# Reviewing a helical minibinder for a DUF6362 protein

The binder covered a largely helical surface of a DUF6362 domain-containing protein from Alphaproteobacteria. There, a patch of leucines and prolines lay among charged side chains, many of them arginines. The structures and binding effects described here were computed, and none was tested experimentally.

Target sequence: MAQTASAIPGKPASEATPDPAPLLLREAADTLRRLPRGLARPRLSSWPEVVRDSASLFASSQDAARRPSPPSPQAIDRMDRTLGWLLACDEEARRLVWARAMGISWRRLEDMDGRSHVTLRKIVARGHDRIRVLLAADDKKKPVIRKNSLQDL

Starting binder, 68 residues: SEDEDELEDLIEFAKDLSKFIKSVGSGFSEEEKDLLRDLRRLFRSFEDAPPEIAAIAEIMAKAIEKAL

Structure prediction before any mutation:
């Protein structure tokens, strides 16, 4: 009697698994905007080029005082993982997925790219699908984490 | 305008958030709860943003509170 080691609690997946990729990408862009230079500088070489370009843009723009606090260590860890998954996307999807994560509107993307937003939406969806697959693969081998931030009192 | 673009981004973010919360249903993992808590903190940090941005961020923070 061969049994797969799948004694996972809960129910069989009668529907698609939840997809946090769009949230992780948007959080990663916000984390990047708030990341102190001392934490950003050693990471630059491991980031996708489009992400490095946006980091330079954030550093040169008039900083909004809306977000003075640095991101949590957990948010930085999620950003690091998410940018790694983004790097594994094809270059076209990588650029458009990241642009959307930064909040660039579909109208502005059309102006910059020249294709319709229907076409651009398909490319972004392809990138999200790739990241969802990679995220699911990492979750299978992830042990219990990890250190808490200094936010513990 | 850039203000309109920022508002549309938050609305899309709100849609992505709602879709995620609905698709999980109940029983968020600890990692999912950590993400949602950090997103709530992020949205609460918008209190000094322009009024329409701050209003959307508050709605998103409340949606996370209800889900947790």
């Amino acid at each position: 009697m061969a049994q797969t080691a799948s004694a996972i609690p809960g129910k069989p997946a009668s529907e698609a698994t939840p997809d946090p990729a769009p949230l992780l990408l948007r959080e990663a862009a916000d984390t990047l905007r708030r990341l102190p230079r001392g934490l950003a500088r050693p990471r630059l070489s491991s980031w996708p080029e489009v992400v490095r370009d946006s980091a330079s843009l954030f550093a040169s723009s008039q900083d909004a005082a809306r977000r003075p606090s640095p991101p949590s260590p957990q948010a930085i860890d999620r950003m690091d993982r998410t940018l790694g998954w983004l790097l594994a996307c094809d270059e076209e999807a990588r650029r458009l997925v990241w642009a959307r994560a930064m909040g660039i509107s579909w109208r502005r993307l059309e102006d910059m790219d020249g294709r319709s937003h229907v076409t651009l939406r398909k490319i972004v969806a392809r990138g999200h699908d790739r990241i969802r697959v990679l995220l699911a693969a990492d979750d299978k081998k992830k042990p219990v984490i990890r250190k808490n931030s200094l936010q513990d009192l | 305008s850039e203000d309109e673009d920022e508002l549309e981004d938050l609305i899309e973010f709100a849609k992505d958030l709602s879709k995620f919360i609905k698709s999980v249903g109940s029983g968020f993992s600890e990692e999912e709860k950590d993400l949602l808590r950090d997103l709530r903190r992020l949205f609460r940090s918008f209190e000094d943003a322009p009024p329409e941005i701050a209003a959307i961020a508050e709605i998103m923070a409340k949606a996370i509170e209800k889900a947790l």

The binder met this surface with its first two helices. Every substitution was made in the binder, and each variant was compared with the parent sequence, the best design up to that point.

## 1. D16->E + S23->A + V24->K + D38->S

With D16->E + S23->A + V24->K + D38->S, engagement with the target was predicted to be severely impaired. In helix 1, positions 16 and 23 still touched target P22 and P18, while 24 remained out of steady contact. In helix 2, serine ended a close approach to like-charged target E27 but gave up the salt bridge to target R78. The pose shifted, and binder D9 lost its bridge to target R26. No single substitution could be blamed.

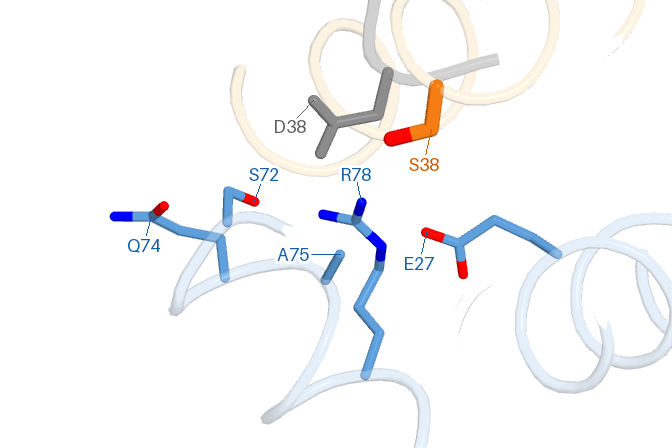
D38->S near target E27 and R78, with the old side chain gray, the new one orange and target residues blue. Dashes in these pictures mark polar contacts in a single prediction; the text follows the consensus of the predictions, so the two can differ.

## 2. L42->I

The modeled verdict on L42->I was greatly reduced binding. Leucine in helix 2 had rested against target D30; isoleucine also reached target E27, and the pose shifted. Branching closer to the backbone may have fitted poorly in this parent.

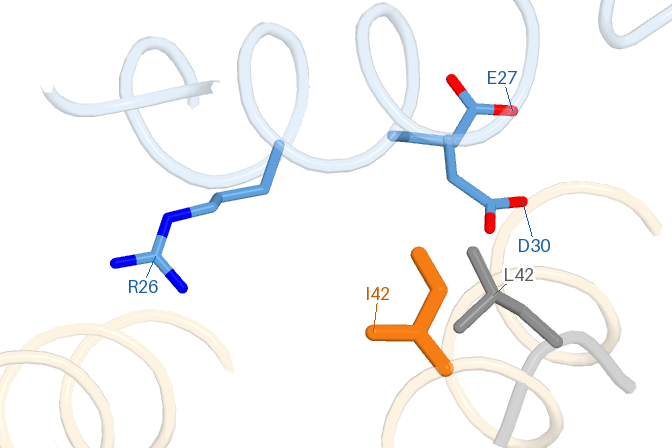
L42->I beside target R26, E27 and D30.

## 3. F20->I

The F20->I change hurt predicted binding badly. The helix 1 phenylalanine had covered target P18, P20 and L23, and the variant could not be placed reliably. Flat aromatic rings sit well against prolines, which the shorter isoleucine probably could not match.

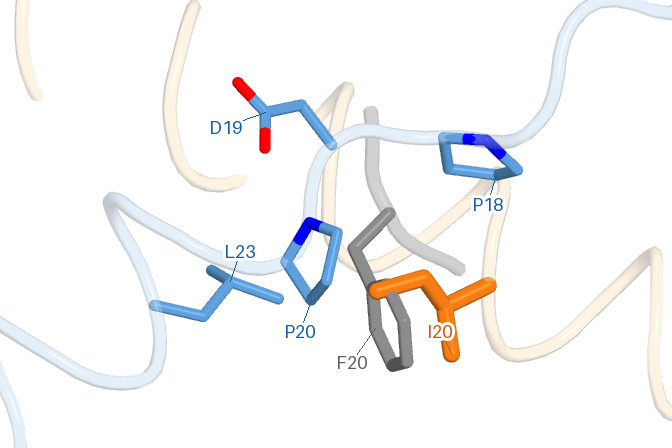
F20->I with target P18, P20 and L23.

## 4. D5->Q + E6->A + E12->N + F13->I

Taking on D5->Q + E6->A + E12->N + F13->I was expected to impair engagement sharply. No dependable complex emerged. Along helix 1, D5 had touched target S105, E12 had bridged to target R121, and F13 had lain against target L23 and R26; E6 had no steady partner. Removing acids opposite an arginine-rich surface was one plausible cost.

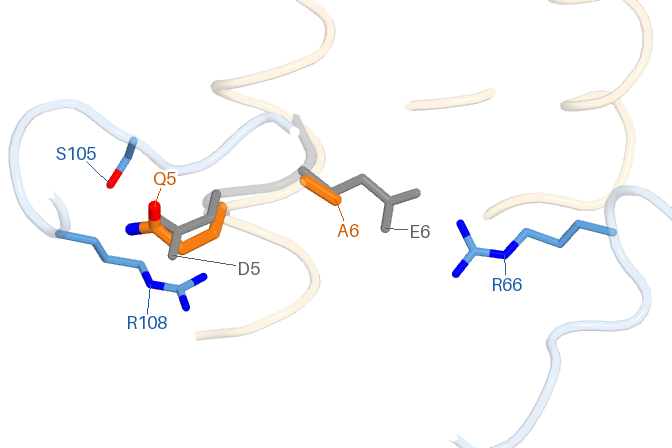
D5->Q + E6->A on the parent's pose, with target R66, S105 and R108.

## 5. L42->T

For L42->T, the computed verdict was much weaker binding. Leucine had contacted target D30, whereas the threonine variant had no reliable placement. A smaller, polar side chain may have supplied too little packing surface.

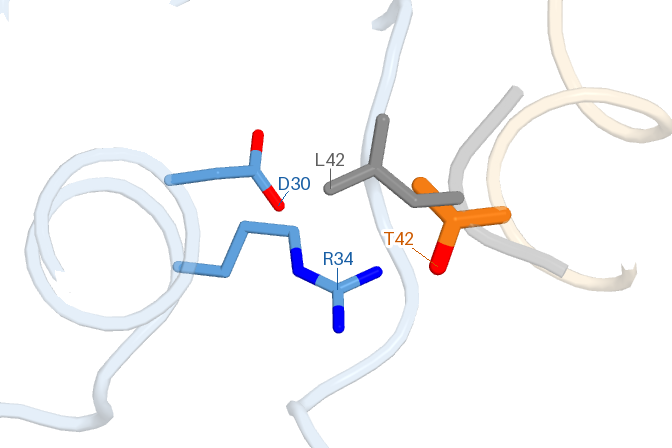
L42->T on the parent's pose, near target D30 and R34.

## 6. F13->Y

F13->Y hurt modeled binding considerably. Phenylalanine had nestled against target L23 and R26, and adding a hydroxyl left the pose uncertain. The site may have lacked room or a hydrogen-bond partner for that polar tip.

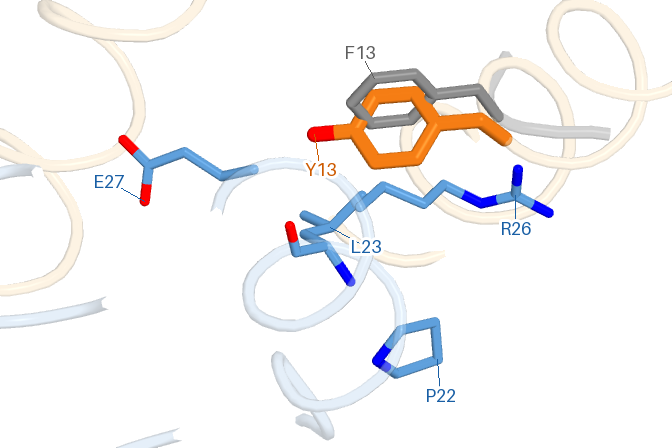
F13->Y on the parent's pose, with target L23 and R26.

## 7. E52->A

Once the binder took on E52->A, its predicted engagement was enhanced. Neither residue at this helix 3 position steadily touched the target, so contacts did not explain the gain. Alanine favors helices and might have steadied the fold. This variant became the parent sequence.

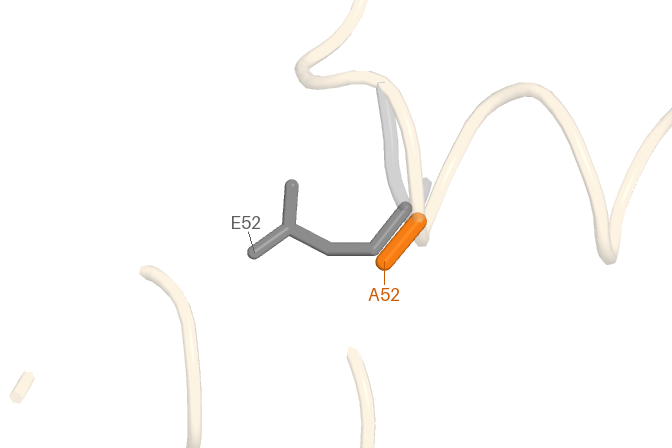
E52->A, with no target residue close enough to be drawn.

## 8. D16->E

The predicted verdict on D16->E alone was greatly reduced binding. Both acids touched target P22. Elsewhere, binder D38 gained a hydrogen bond to target S72, while binder L39 lost target L23. Since the charge was unchanged, the extra length presumably disturbed the fit around the nonpolar patch.

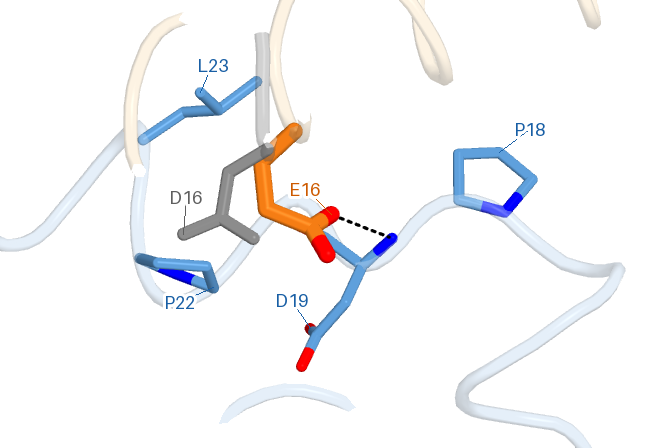
D16->E beside target P22 and L23.

## 9. I59->E

The I59->E change was computed to hurt binding severely. Isoleucine in helix 3 had made no steady target contact, yet the variant's placement became unreliable. A charge replacing a hydrophobic side chain may have unsettled the binder's own fold.

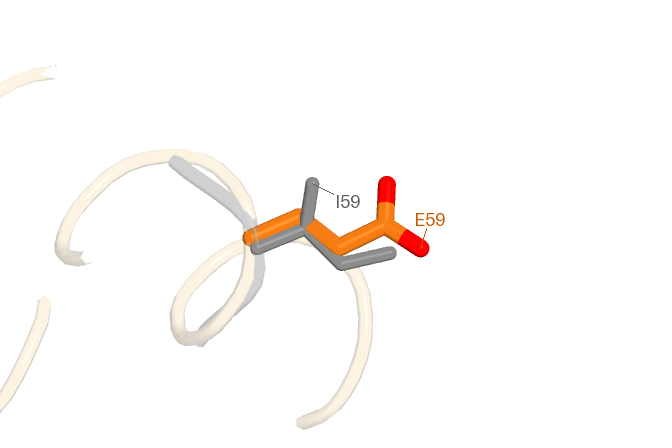
I59->E on the parent's pose, with no target residue close enough to be drawn.

## 10. D5->S + D16->E + E30->L + E31->R

With D5->S + D16->E + E30->L + E31->R, modeled engagement was heavily impaired. No trustworthy pose remained. In the parent, D5 had bridged to target R107 and E31, in helix 2, to target R81; E30 had no steady partner. Arginine at 31 could have repelled target R78 and R81, but the set also included the substitution at 16, beside target P22, that had been costly alone.

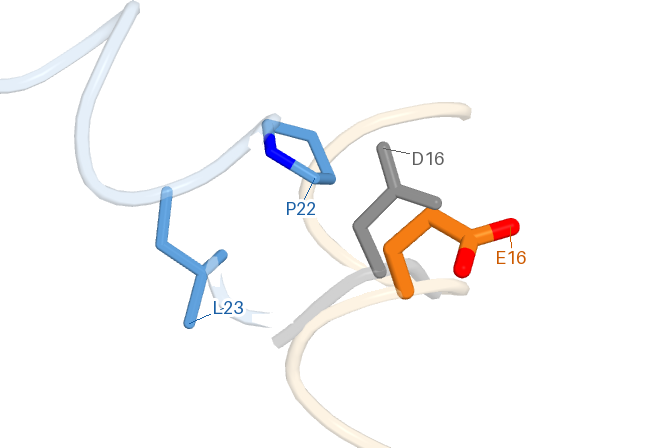
D16->E on the parent's pose, with target P22 and L23.

## 11. E12->N + D16->Y + L17->Q + E31->A

The verdict on E12->N + D16->Y + L17->Q + E31->A was a large fall in predicted binding. The complex was no longer well defined. E12 had bridged to target R100 and R121 and hydrogen-bonded to target W106, while E31 had paired with target R81. Neutral replacements could not form those salt bridges. Positions 16 and 17, against target P22 and L23, changed too, so the cause stayed unresolved.

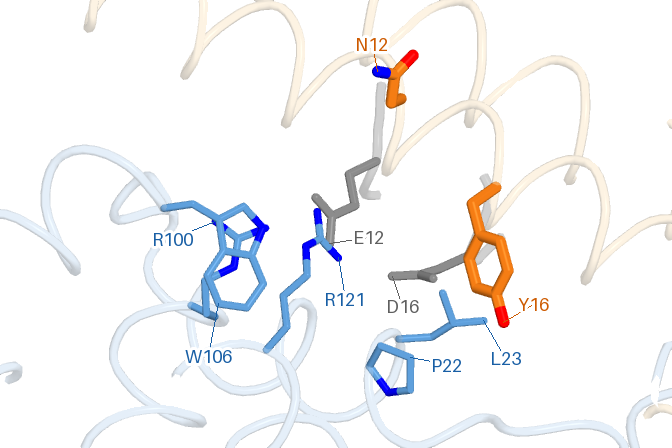
D16->Y + E12->N on the parent's pose, with target P22, R100, W106 and R121.

## 12. F20->L + L35->Y + D38->S + R41->D

Together, F20->L + L35->Y + D38->S + R41->D hurt expected binding greatly. The model found no convincing placement. The ring covering target P18, P20 and L23 was gone, and a bulkier tyrosine replaced the helix 2 leucine against target L24, E27 and R78. D38 had paired with target R78, and R41 with target D30, which an aspartate might instead repel. These effects could not be separated.

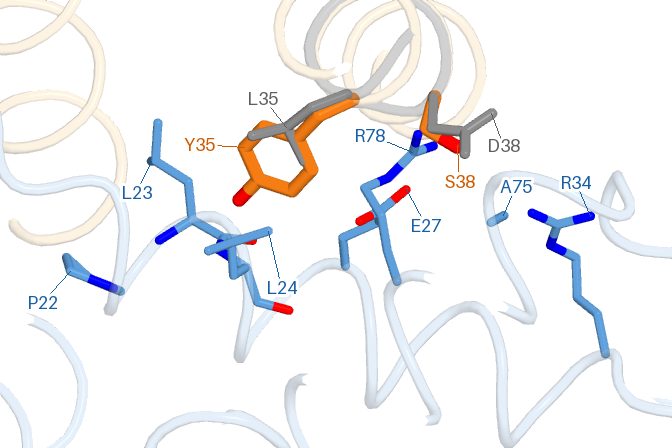
L35->Y + D38->S on the parent's pose, with target L24, E27 and R78.

## 13. E2->I

Given E2->I, the binder's engagement was predicted to be much impaired. Near the start of helix 1, glutamate had formed a salt bridge with target R108; with isoleucine, the pose was uncertain. Even this peripheral charge appeared to help position the binder.

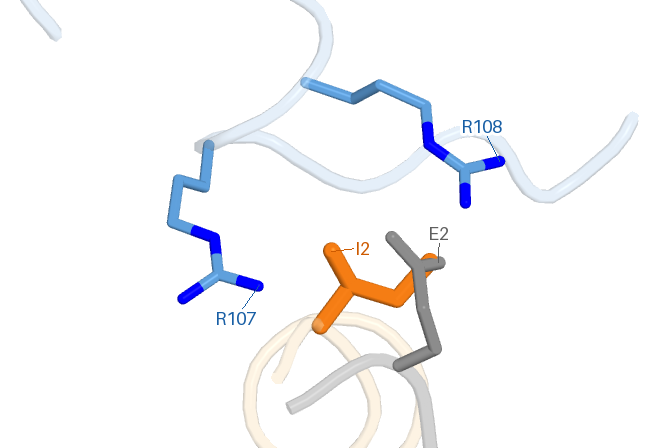
E2->I near target R107 and R108.

## 14. L17->T + V24->K + L42->I + A61->I

The computed verdict on L17->T + V24->K + L42->I + A61->I was improved binding. T17 only grazed target L23, K24 gave up valine's contact with target P18, and I42 touched target R26 as well as D30. Position 61, in helix 3, had no steady target contact. Binder D16 gained target L23 and binder E31 gained a backbone hydrogen bond with target R78, while binder F20 left target P18 and P20.

These mixed changes did not clearly explain the gain. Isoleucine at 42 had been unfavorable alone, so its effect apparently depended on context. All four substitutions entered the parent sequence.

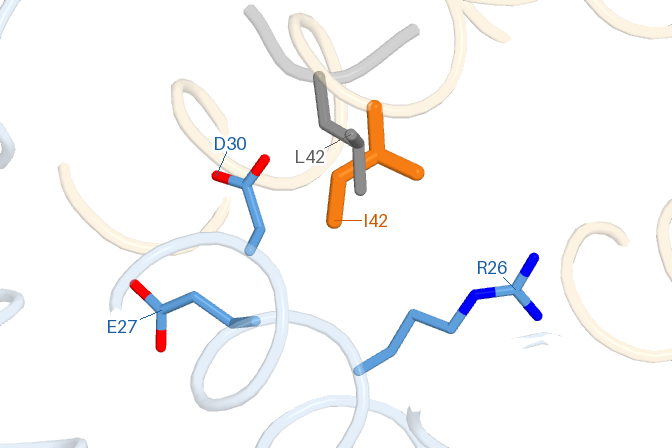
L42->I with target R26, E27 and D30.

## 15. E12->Q + F20->M + S23->T + E32->V

The E12->Q + F20->M + S23->T + E32->V change hurt predicted binding severely. Its pose could not be established. Glutamine lacked the charge that had paired E12 with target R100 and R121. F20 had touched target L23 and S23 target P18, while E32 in helix 2 had no steady partner. Lost charge and altered packing were both possible causes.

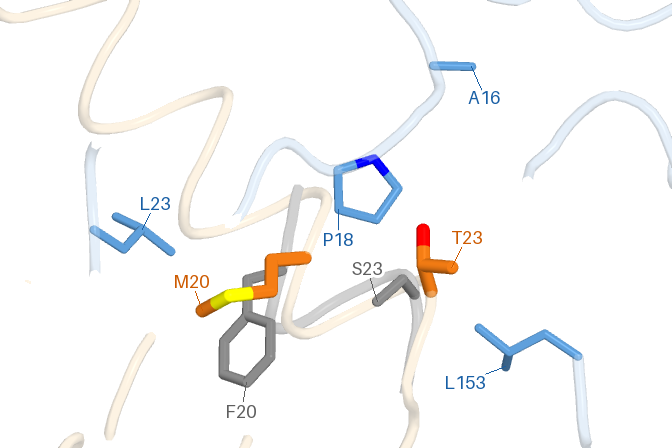
F20->M + S23->T on the parent's pose, with target P18 and L23.

## 16. S1->K + F20->M + E31->Q + D34->S

With S1->K + F20->M + E31->Q + D34->S, engagement was expected to be greatly impaired. The N-terminal residue lost its slight contact with target R107, though M20 still touched target L23. In helix 2, Q31 lost the salt bridge to target R81, and S34 kept only a hydrogen bond to target R78 where aspartate had formed a salt bridge. The pose shifted, plausibly because this arginine pair had lost acidic partners, although no substitution was isolated.

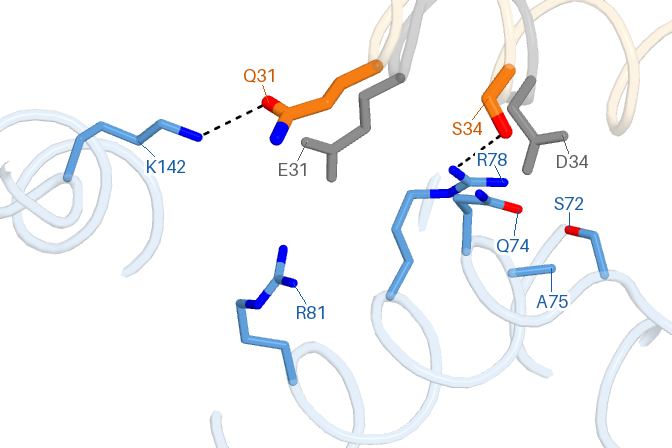
D34->S + E31->Q near target S72, R78 and R81.

## 17. F28->L

The modeled verdict on F28->L was essentially unchanged binding. Neither side chain at this loop position steadily contacted the target. Binder E31 traded its backbone hydrogen bond with target R78 for simple contact, and binder R41 left target P68, at no evident net cost. The parent sequence was retained.

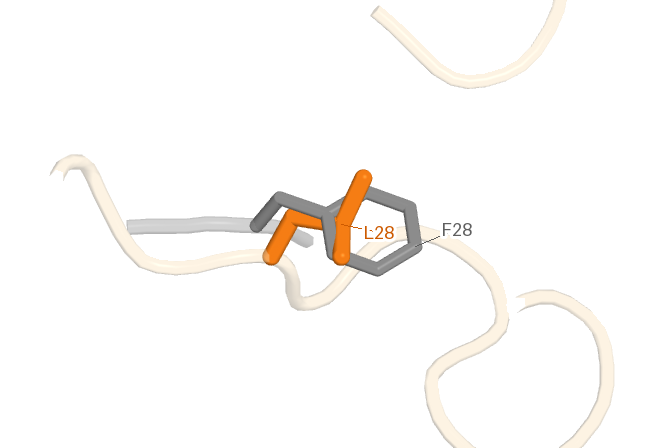
F28->L, with no target residue close enough to be drawn.

## 18. F13->L + S23->A + D38->S + R41->G

The F13->L + S23->A + D38->S + R41->G change was roughly neutral for predicted binding. L13 kept target R26 but lost L23, and A23 still touched target P18. S38 gave up salt bridges to target R34 and R78 but hydrogen-bonded to target E27. G41 lost arginine's contacts, including the bridge to target D30. Both old residues in helix 2 had also sat near like charges, so relieved repulsion may have offset the losses. The variant was not carried forward.

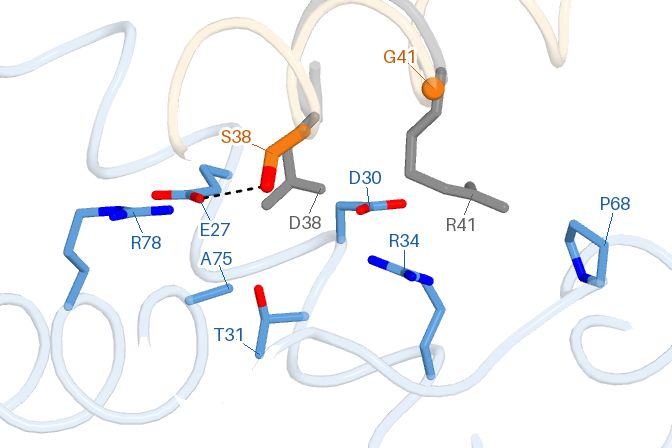
D38->S + R41->G with target E27, D30, R34 and R78.

## What the predictions favored

The best design came from variant 14 and carried L17->T + V24->K + L42->I + E52->A + A61->I. Its predicted binding was far better than the starting binder's, with a confidently modeled interface.

Final binder: SEDEDELEDLIEFAKDTSKFIKSKGSGFSEEEKDLLRDLRRIFRSFEDAPPAIAAIAEIMIKAIEKAL

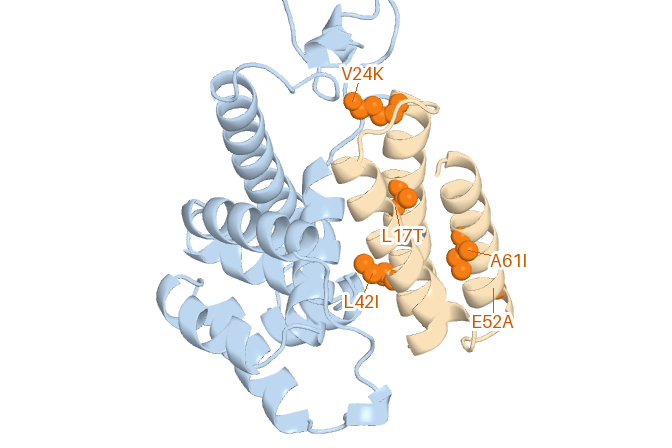
The final complex, with the target pale blue, the binder pale orange and side chains that differ from the start as orange spheres.

The predictions favored acids facing the target's arginines: binder E2 near R108, D9 at R26 and R100, E12 at R100 and R121, E31 at R81 and D34 at R78. Of these, only position 2 was changed alone. Binder D38 and R41, which faced mixed charges, could be replaced together within one set of substitutions.

Around target P22, L23 and L24, the models favored a short aspartate at binder position 16 and hydrophobic side chains at 13, 20, 35 and 39. Every variant lacking F20 fared much worse, whereas position 13 accepted leucine in combination. Position 42 suited leucine or, in the final background, isoleucine.

The substitutions to avoid, by these predictions, were tyrosine at 13, glutamate at 16, isoleucine at 2 or 20, threonine at 42 and glutamate at 59. The gain from alanine at 52 suggested that positions away from the interface mattered too.